Designing an antibody Fv against the KH-like domain of Der

The target is the KH-like domain of Der, a GTPase from Orientia tsutsugamushi.

Target sequence: KRVTTGTLNQWLAKAMSNSPLPFQSHGKRVKIKYCTQTKARPPTIKLFCNNIESIDESYKRYLINNFKLNFDIAAGVPVRLSFVKGK

Starting Fv: VH: QVQLVQSGAEVKKPGSSVKVSCKASGYTFTNYGISWVRQAPGQGLEYLGIINPYYGYTNYNEKFKGRVTITADKSTSTAYMELSSLRSEDTAVYYCARVTFPLVKGSGGFDVWGQGTMVTVSS VL: DVVMTQSPLSLPVTLGQPASISCRSSQSLLTYYGLTFLYWFQQRPGQSPRRLIYEVSNRDSGVPDRFSGSGSGTDFTLKISRVEAEDVGVYYCMQTTQGPPTFGQGTKLEIK

Co-folded model of the target and the binder:
């Protein structure tokens, strides 16, 4: 399944607006700036962040679960997230 | 039938602490956030903070920094709010409210509320 | 913090007539992707708040279609096309776009 970049980023903005992000080292918060889908099979989402250190597995699982529920993807279908430091 | 049921009313002395519980049922507890909001008698609504039970992280209103602690117990589907160093101006009804993560219709703030817990702080 | 200012604070309305409640934010609530996290709640006497409207204009399930929300930027409105007796209560707007969630002061709707 392919989702447009605009729709994908509206999803991301909503997923972040109602949920605390983990603190990172030195007390600064992680900020996920935007994302894009790089592959459709399996759905693979690249997320551009100000800081990629210490994004823990539970937060990644939260985002995958949220993505699947938002786009009506069954729990057993793989979805990949890639977090990168970007501008 | 999504439901949030809170613990009963409390009467406390200044300087003490109170811990209010909020038990969730009718939905997958870890898929939604739990926020706490209070309302002093005859007054408006005031946000205290939020927990995401999926990964346990919290965010607090800076006004209450150091006095509010929010926790969640996944095994009992229950969130807790503890307010310390109580003052008479903390007298209020305390509500828990579910935060819809933007998964479907109804995304965003406070779609289901608990019944409220009256906390009275008096000497 | 974003300050949410409601007007009027007290709103007596004749049964069957329309009502309009204004909510103004101290900062724009428009996000980068065109989303605005602005909500309306109803609190009937003696009850917990109930969400009516999410994201400016979307009615929650079970909310009668006489309720509608509109607005953008800093200026938002809740309208009730024909007020019924069960609509008595206090109405609050809330934003979650910036910083901590903040509420308006409330508008008390009464039947005159």
């Amino acid at each position: 399944k392919r989702v447009t970049t605009g729709t994908l980023n509206q999803w991301l903005a909503k997923a972040m607006s109602n949920s605390p992000l983990p603190f990172q080292s030195h007390g600064k918060r992680v900020k996920i700036k935007y994302c894009t889908q790089t592959k459709a099979r399996p759905p693979t989402i690249k997320l551009f962040c100000n800081n990629i250190e210490s994004i823990d597995e539970s937060y990644k699982r939260y985002l995958i679960n949220n993505f699947k529920l938002n786009f009506d993807i069954a729990a057993g279908v793989p979805v990949r997230l890639s977090f990168v430091k970007g501008k | 039938q999504v439901q949030l049921v809170q613990s009963g009313a409390e009467v406390k002395k200044p300087g003490s602490s109170v811990k209010v519980s909020c038990k969730a049922s009718g939905y997958t507890f870890t898929n939604y956030g739990i926020s706490w909001v209070r309302q002093a008698p005859g007054q408006g609504l005031e946000y205290l903070g939020i927990i995401n039970p999926y990964y346990g992280y919290t965010n607090y209103n800076e006004k209450f920094k150091g006095r509010v602690t929010i926790t969640a117990d996944k095994s009992t589907s229950t969130a807790y709010m503890e307010l310390s160093s109580l003052r008479s101006e903390d007298t209020a009804v305390y509500y828990c409210a579910r935060v819809t993560f933007p998964l479907v219709k109804g995304s965003g703030g406070f779609d289901v509320w608990g019944q409220g817990t009256m906390v009275t702080v008096s000497s | 913090d974003v300050v949410m200012t409601q007007s009027p604070l007290s709103l007596p309305v004749t049964l069957g007539q329309p009502a309009s409640i204004s909510c103004r934010s101290s900062q724009s609530l428009l996000t980068y992707y065109g989303l605005t996290f602005l909500y309306w709640f109803q609190q009937r006497p003696g009850q917990s708040p109930r969400r009516l409207i999410y994201e400016v204009s979307n009615r929650d399930s079970g909310v009668p279609d006489r309720f509608s929300g509109s607005g953008s930027g800093t200026d938002f409105t809740l309208k009730i096309s024909r007020v019924e007796a069960e609509d008595v209560g206090v109405y609050y707007c809330m934003q979650t776009t910036q910083g901590p969630p903040t509420f308006g002061q409330g508008t008390k709707l009464e039947i005159k």

The site comprises two helical stretches of the target, T5 to A15 and S58 to N70, and the loop from S17 to P22. At the start, CDR-H2 meets this loop and Y62, CDR-H3 reaches both helical stretches, and VL lies along the first.

Binder residues always carry VH or VL, and residues without a chain name are the target's. Numbering is sequential along each chain and follows no antibody scheme. All structures and outcomes here are computed, not measured, and may be mistaken.

1. Problem: What do VH Y54G and VH G108S do to the starting design? Solution: Predicted binding is greatly improved, and this becomes the current lead. VH Y54 lay against R61 and Y62, whereas glycine makes no steady contact. Its neighbour VH Y55 gains packing on R61 and N65 but loses S58 and a hydrogen bond to P20. VH position 108 only grazes N18 either way. Removing one ring may let the next settle against the helix, though neither substitution is tested alone.

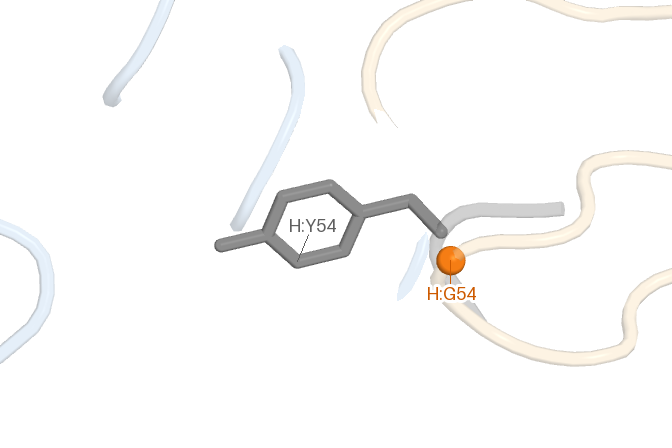
VH Y54G, with the old binder laid onto the new pose, the old side chain gray and the new orange; target residues, blue in close-ups, are too distant to appear. Each close-up shows one of several predicted models, with close polar atoms joined by dashes; a bond that most other predictions lack is treated as absent in the text.

2. Problem: How do VH T100V, VH G109P and VL E55T fare together? Solution: Predicted affinity is lower, so the current lead stays. VH V100 keeps the backbone hydrogen bond to N18, but VH P109 loses the one glycine made there, and VL T55 gives up the salt bridge to K14. Proline lacks a backbone NH and threonine lacks a charge, so either loss could contribute.

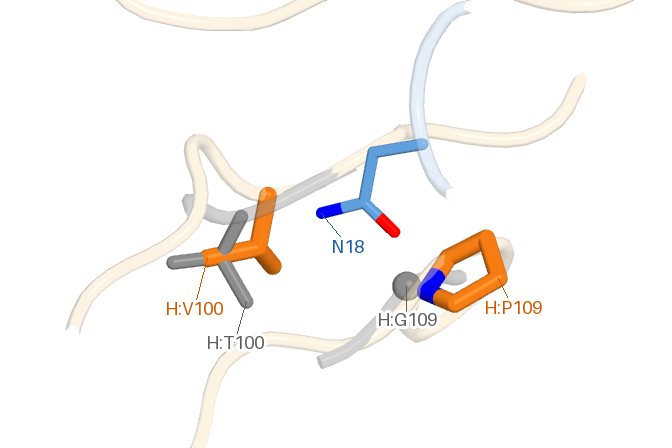
VH T100V and VH G109P beside target N18.

3. Problem: What follows from VH L103T alone? Solution: Predicted binding is about unchanged, and the substitution is not kept. In the current lead, leucine rests on Q10, W11 and N70. Threonine trades these contacts for a backbone hydrogen bond to K14, apparently an even exchange.

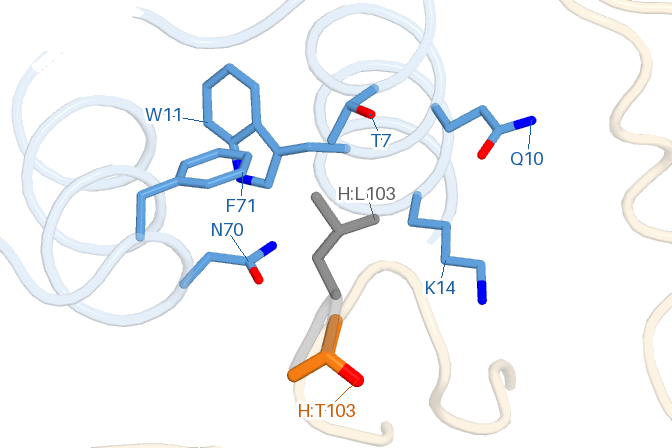
VH L103T with target Q10, W11, K14 and N70.

4. Problem: How does VH F101L compare with the current lead? Solution: The two come out about level in the prediction, and phenylalanine stays. Its ring packs against N66, while leucine leans on Y62 and bonds to N66 through its backbone. Either hydrophobic side chain seems acceptable here.

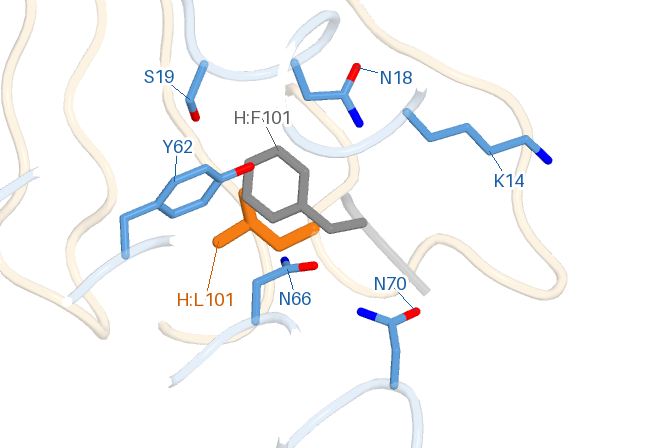
VH F101L among target N18, S19, Y62 and N66.

5. Problem: What happens when VH V104E adds a negative charge to CDR-H3? Solution: Predicted affinity is much the same, so valine remains. It only brushes N70, and glutamate finds no lasting partner. The salt bridge from VL E55 to K14 also disappears without evident cost, which suggests it is not essential.

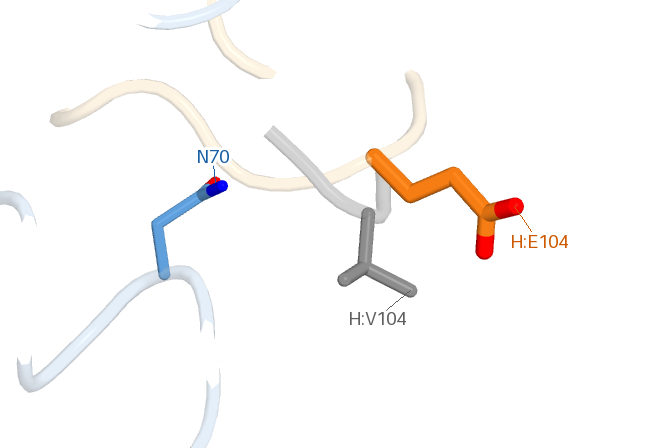
VH V104E near target N70.

6. Problem: What is the effect of VH Y57I, VL Y33T and VL T96N? Solution: The variant scores far below the current lead and is dropped. VH Y57 spanned S19, P22, S58 and Y59 and hydrogen-bonded to the P20 backbone, but isoleucine reaches only Y59 and Y62. VL T33 loses Y34 and the hydrogen bond to N9, gaining a backbone bond to Q10, while VL N96 bonds to the S17 backbone. The new bonds seem not to make up for the lost tyrosines, though the blame cannot be divided.

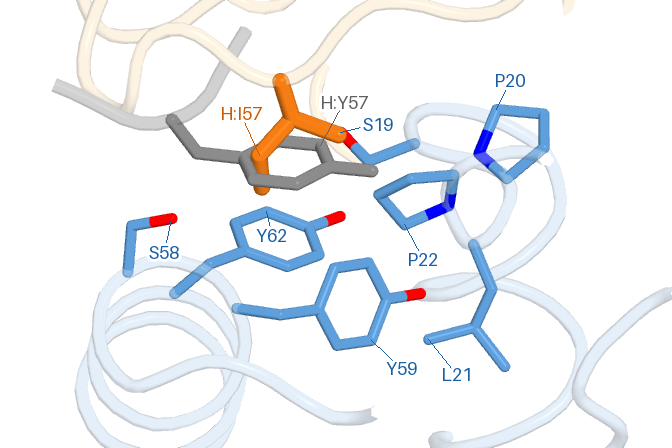
VH Y57I with target P20, P22, Y59 and Y62.

7. Problem: How does VH Y57L paired with VH T100L perform? Solution: It is predicted to bind more weakly and is set aside. VH L100 preserves the backbone bond to N18. VH L57 touches S58, Y59 and Y62 but lets go of the target loop, having no hydroxyl to offer the P20 backbone. That loss is the likelier cause.

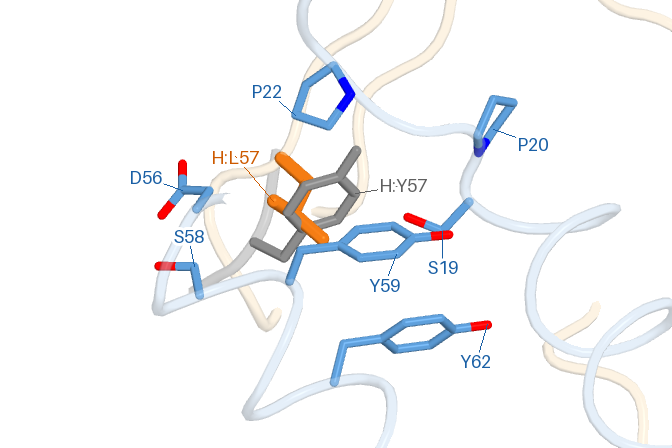
VH Y57L with target P20, S58, Y59 and Y62.

8. Problem: What comes of combining VH L103T, VL T96S and VL P100L? Solution: Predicted binding is improved, and all three enter the current lead. VL S96 hydrogen-bonds to S17, and VL L100 packs against P20 and R29, where their predecessors hardly made contact. VL Y39 also gains a bond to S17. VH T103 leaves Q10 and W11 and makes its backbone bond to K14. Since that substitution alone was neutral, the closer fit of CDR-L3 to the target loop plausibly supplies the gain.

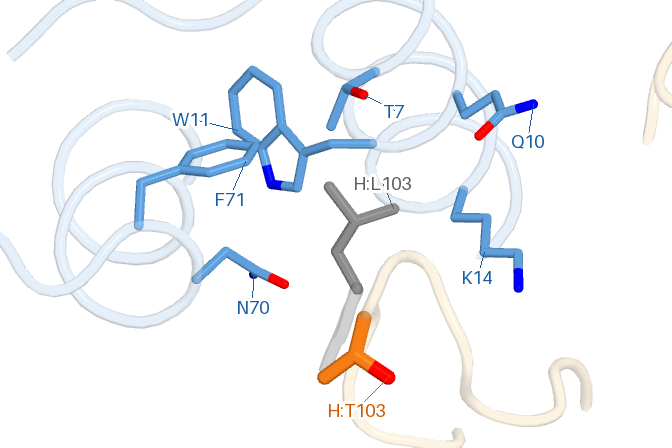
VH L103T shown with target Q10, W11, K14 and N70.

9. Problem: Where do VH V99N, VH P102R and VL L100V leave the design? Solution: Predicted binding is essentially unchanged, and none is carried forward. VH R102 exchanges proline's contacts with K14, A15, N66 and N70 for a hold on L69 and a salt bridge to D72. VH F101 gains backbone bonds to N66 and N70, while VH N99 and VL V100 draw back from N18 and P20, respectively. Gains and losses may cancel.

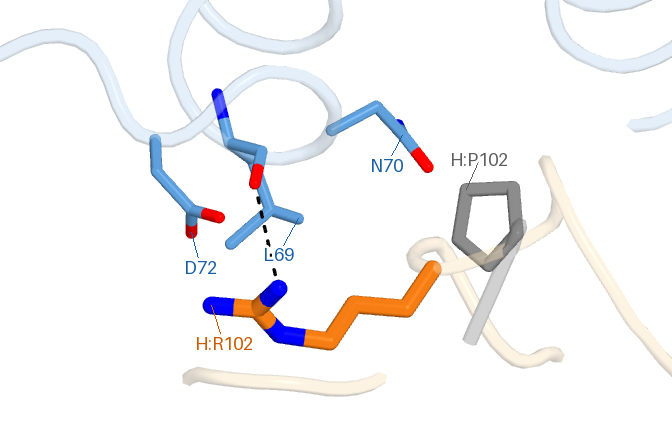
VH P102R with target L69, N70 and D72, the old binder laid onto the new pose.

10. Problem: What results from VH N52A, VL Y33F and VL P101R? Solution: The trio comes out behind in the prediction and is discarded. VH A52 loses asparagine's hydrogen bond to S19 and its packing on Y62. VL F33 keeps N9 but shifts from T5 and G6 to Y34, and VL R101 gains bonds to the S17 and N18 backbone. The lost contacts may outweigh the new ones, but no substitution is isolated.

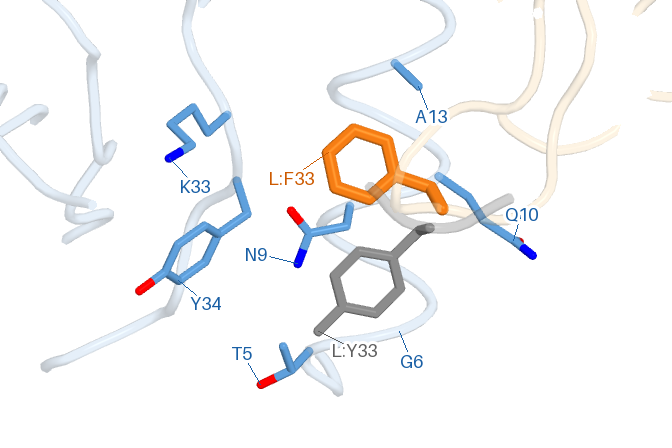
VL Y33F with target T5, G6, N9 and Y34.

11. Problem: How does the design respond to VH N52D, VH Y57A and VL L35I? Solution: It scores far below the current lead, which stands. No reliable binding arrangement emerges, so the new contacts cannot be read. Previously, VH N52 bonded to S19, VH Y57 bridged the loop and Y59, and VL L35 rested on Q10. Disturbing two CDR-H2 contacts at once is one possible explanation.

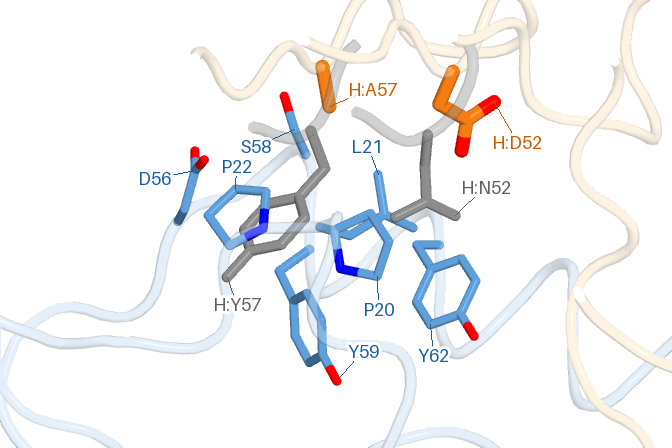
VH Y57A and VH N52D with target P20, P22, Y59 and Y62.

12. Problem: What does VH N52K do by itself? Solution: Predicted affinity is higher, and lysine joins the current lead. Like asparagine, it hydrogen-bonds to S19 and lies against Y62, so its own contacts do not explain the gain. Nearby, VH Y55 gains a bond to N65, VH Y57 moves from P22 to D56, and VH N59 swaps bonds to the loop backbone for packing on P20. The longer side chain may help reseat CDR-H2.

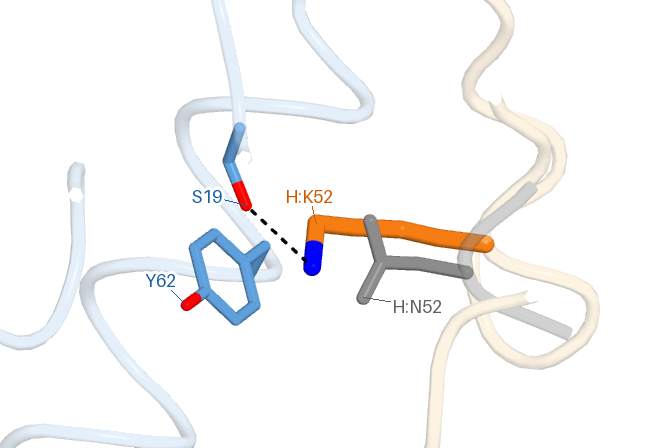
VH N52K beside target S19 and Y62.

13. Problem: What is the outcome of VH Y55D with VL S96T? Solution: Predicted binding is sharply reduced, and neither is kept. VH D55 retains hydrogen bonds to R61 and N65 and still touches Y62, but lacks tyrosine's packing on R61 and N65. VL T96 engages S17 where serine now engages N18. The missing ring is a likely cause, though this pair cannot establish it.

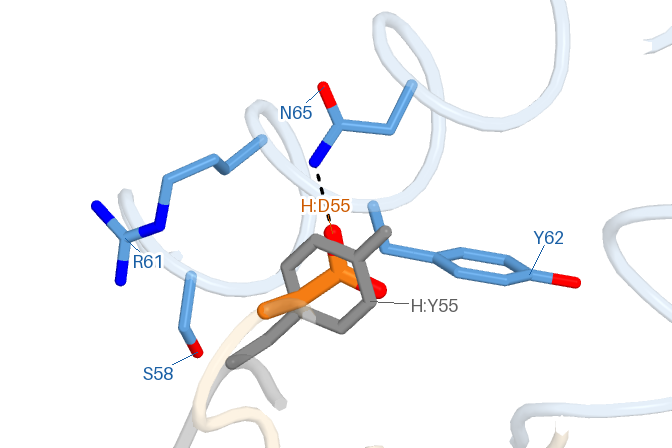
VH Y55D with target R61, Y62 and N65.

14. Problem: How do VH K52N and VL L100R affect the design? Solution: It is predicted to bind more weakly, leaving the current lead in place. VH N52 still meets S19 and Y62, but VH Y55 loses R61 and its bond to N65. VL R100 scarcely reaches P20, on which leucine rested. Both undoing the lysine and loosening that nonpolar contact could matter.

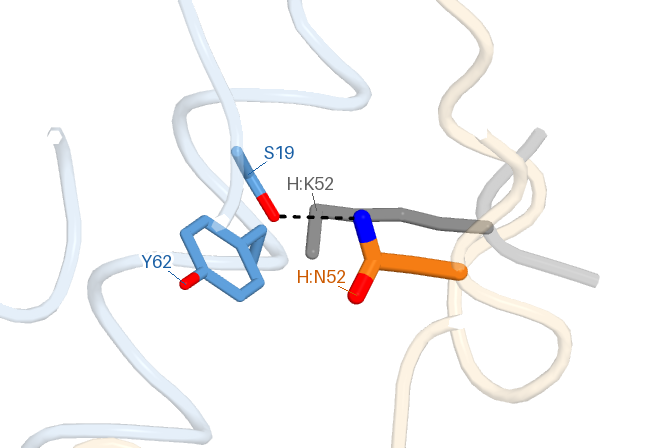
VH K52N beside target S19 and Y62.

15. Problem: What happens with VH Y55D on its own? Solution: Predicted affinity is much lower, so tyrosine stays. Aspartate keeps only the hydrogen bond to N65, giving up the backbone bond to R61 and the packing across R61, Y62 and N65. This substitution is enough for a large loss, probably because a short, charged side chain cannot cover the helix as a ring does.

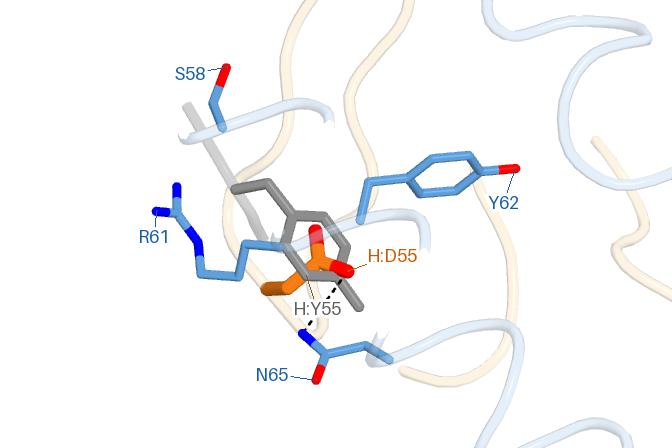
VH Y55D shown with target S58, R61, Y62 and N65.

16. Problem: How does VH P102L fare? Solution: It comes out far behind in the prediction and is not adopted. Proline sits against K14 and A15, with backbone bonds to N66 and N70, whereas leucine touches only L69. VH Y55 also loses contacts with R61 and N65. Arginine moved to L69 as well in trial 9, where its salt bridge or the accompanying substitutions may have compensated.

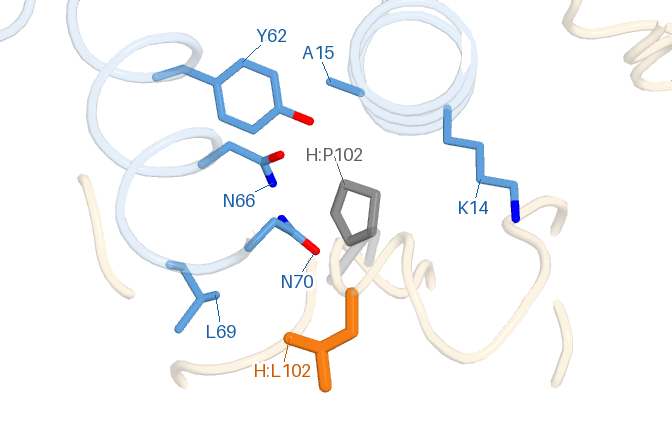
VH P102L among target K14, A15, N66, L69 and N70.

17. Problem: What is the effect of VL L100H? Solution: The variant is predicted to bind more tightly and becomes the current lead. Histidine lies against P20 just as leucine did. Elsewhere, VH F101 gains a backbone bond to N66 and some packing is lost. A flat ring may suit the target's proline, but the contacts do not clearly explain the gain.

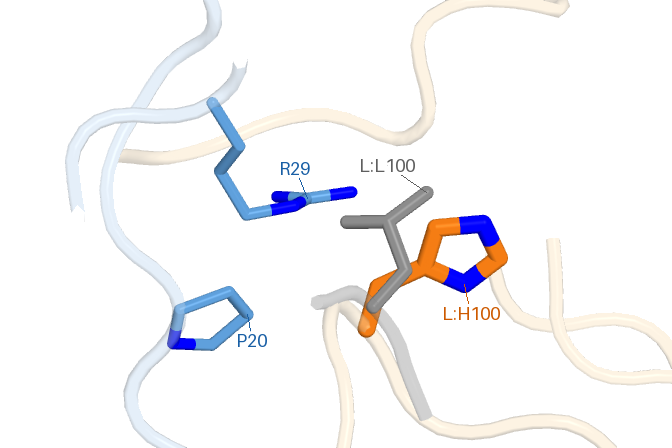
VL L100H near target P20 and R29.

18. Problem: What does VH Y57A do alone? Solution: Predicted binding is greatly reduced, and the current lead is retained. Tyrosine bonds to the P20 backbone and packs against D56 and Y59, while alanine merely grazes S58. VL H100 loses P20 too. Along with the isoleucine and leucine variants, this suggests the position needs tyrosine's reach and perhaps its hydroxyl.

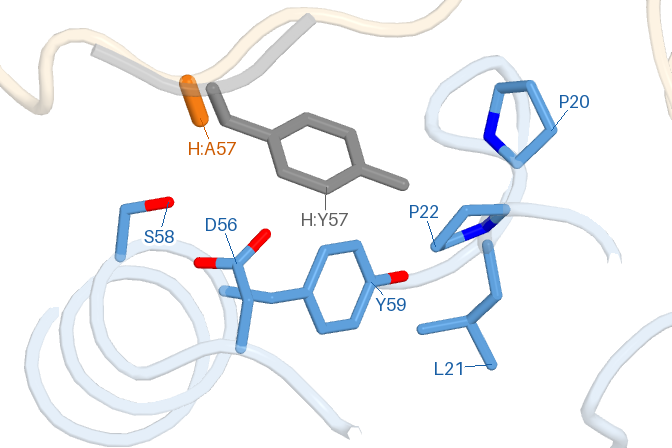
VH Y57A with target P20, D56, S58 and Y59.

The best design overall comes from trial 17, with predicted binding greatly improved over the start and a confidently modelled interface. It carries VH N52K, VH Y54G, VH L103T, VH G108S, VL T96S and VL P100H.

Final Fv: VH: QVQLVQSGAEVKKPGSSVKVSCKASGYTFTNYGISWVRQAPGQGLEYLGIIKPGYGYTNYNEKFKGRVTITADKSTSTAYMELSSLRSEDTAVYYCARVTFPTVKGSSGFDVWGQGTMVTVSS VL: DVVMTQSPLSLPVTLGQPASISCRSSQSLLTYYGLTFLYWFQQRPGQSPRRLIYEVSNRDSGVPDRFSGSGSGTDFTLKISRVEAEDVGVYYCMQSTQGHPTFGQGTKLEIK

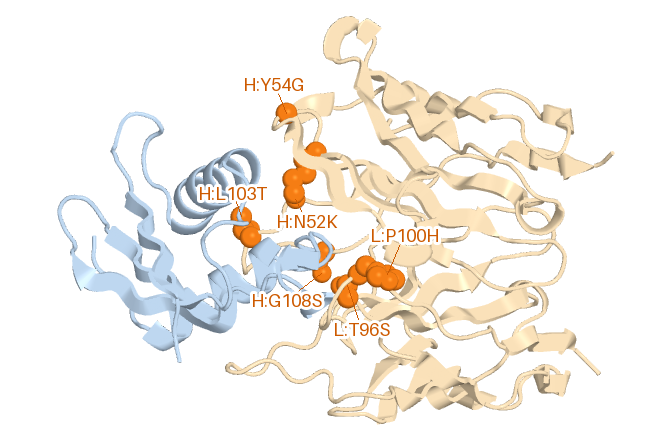
The whole final complex, target pale blue and binder pale orange, with side chains that differ from the start as orange spheres.

Against this target, the predictions favor two tyrosines in CDR-H2: VH Y55 covering R61, Y62 and N65, and VH Y57 linking the P20 backbone to D56 and Y59. They prefer VH K52 to asparagine beside S19 and Y62. VH G54 and VH S108 are favored as a pair.

In CDR-H3, they favor keeping VH P102 between K14 and N66, while VH F101L, VH L103T and VH V104E each make little difference where tested. In CDR-L3, they prefer VL H100 to leucine against P20, and the small, polar VL S96 near S17 and N18 has support only in combination. VL Y33, VL L35, VL F37 and VL E55 line the first helix, though none is tested singly.

The clearest things to avoid are aspartate at VH 55, alanine at VH 57 and leucine at VH 102, each of which alone greatly lowers predicted affinity. Combinations placing leucine or isoleucine at VH 57, or alanine or aspartate at VH 52, also fall behind in the prediction.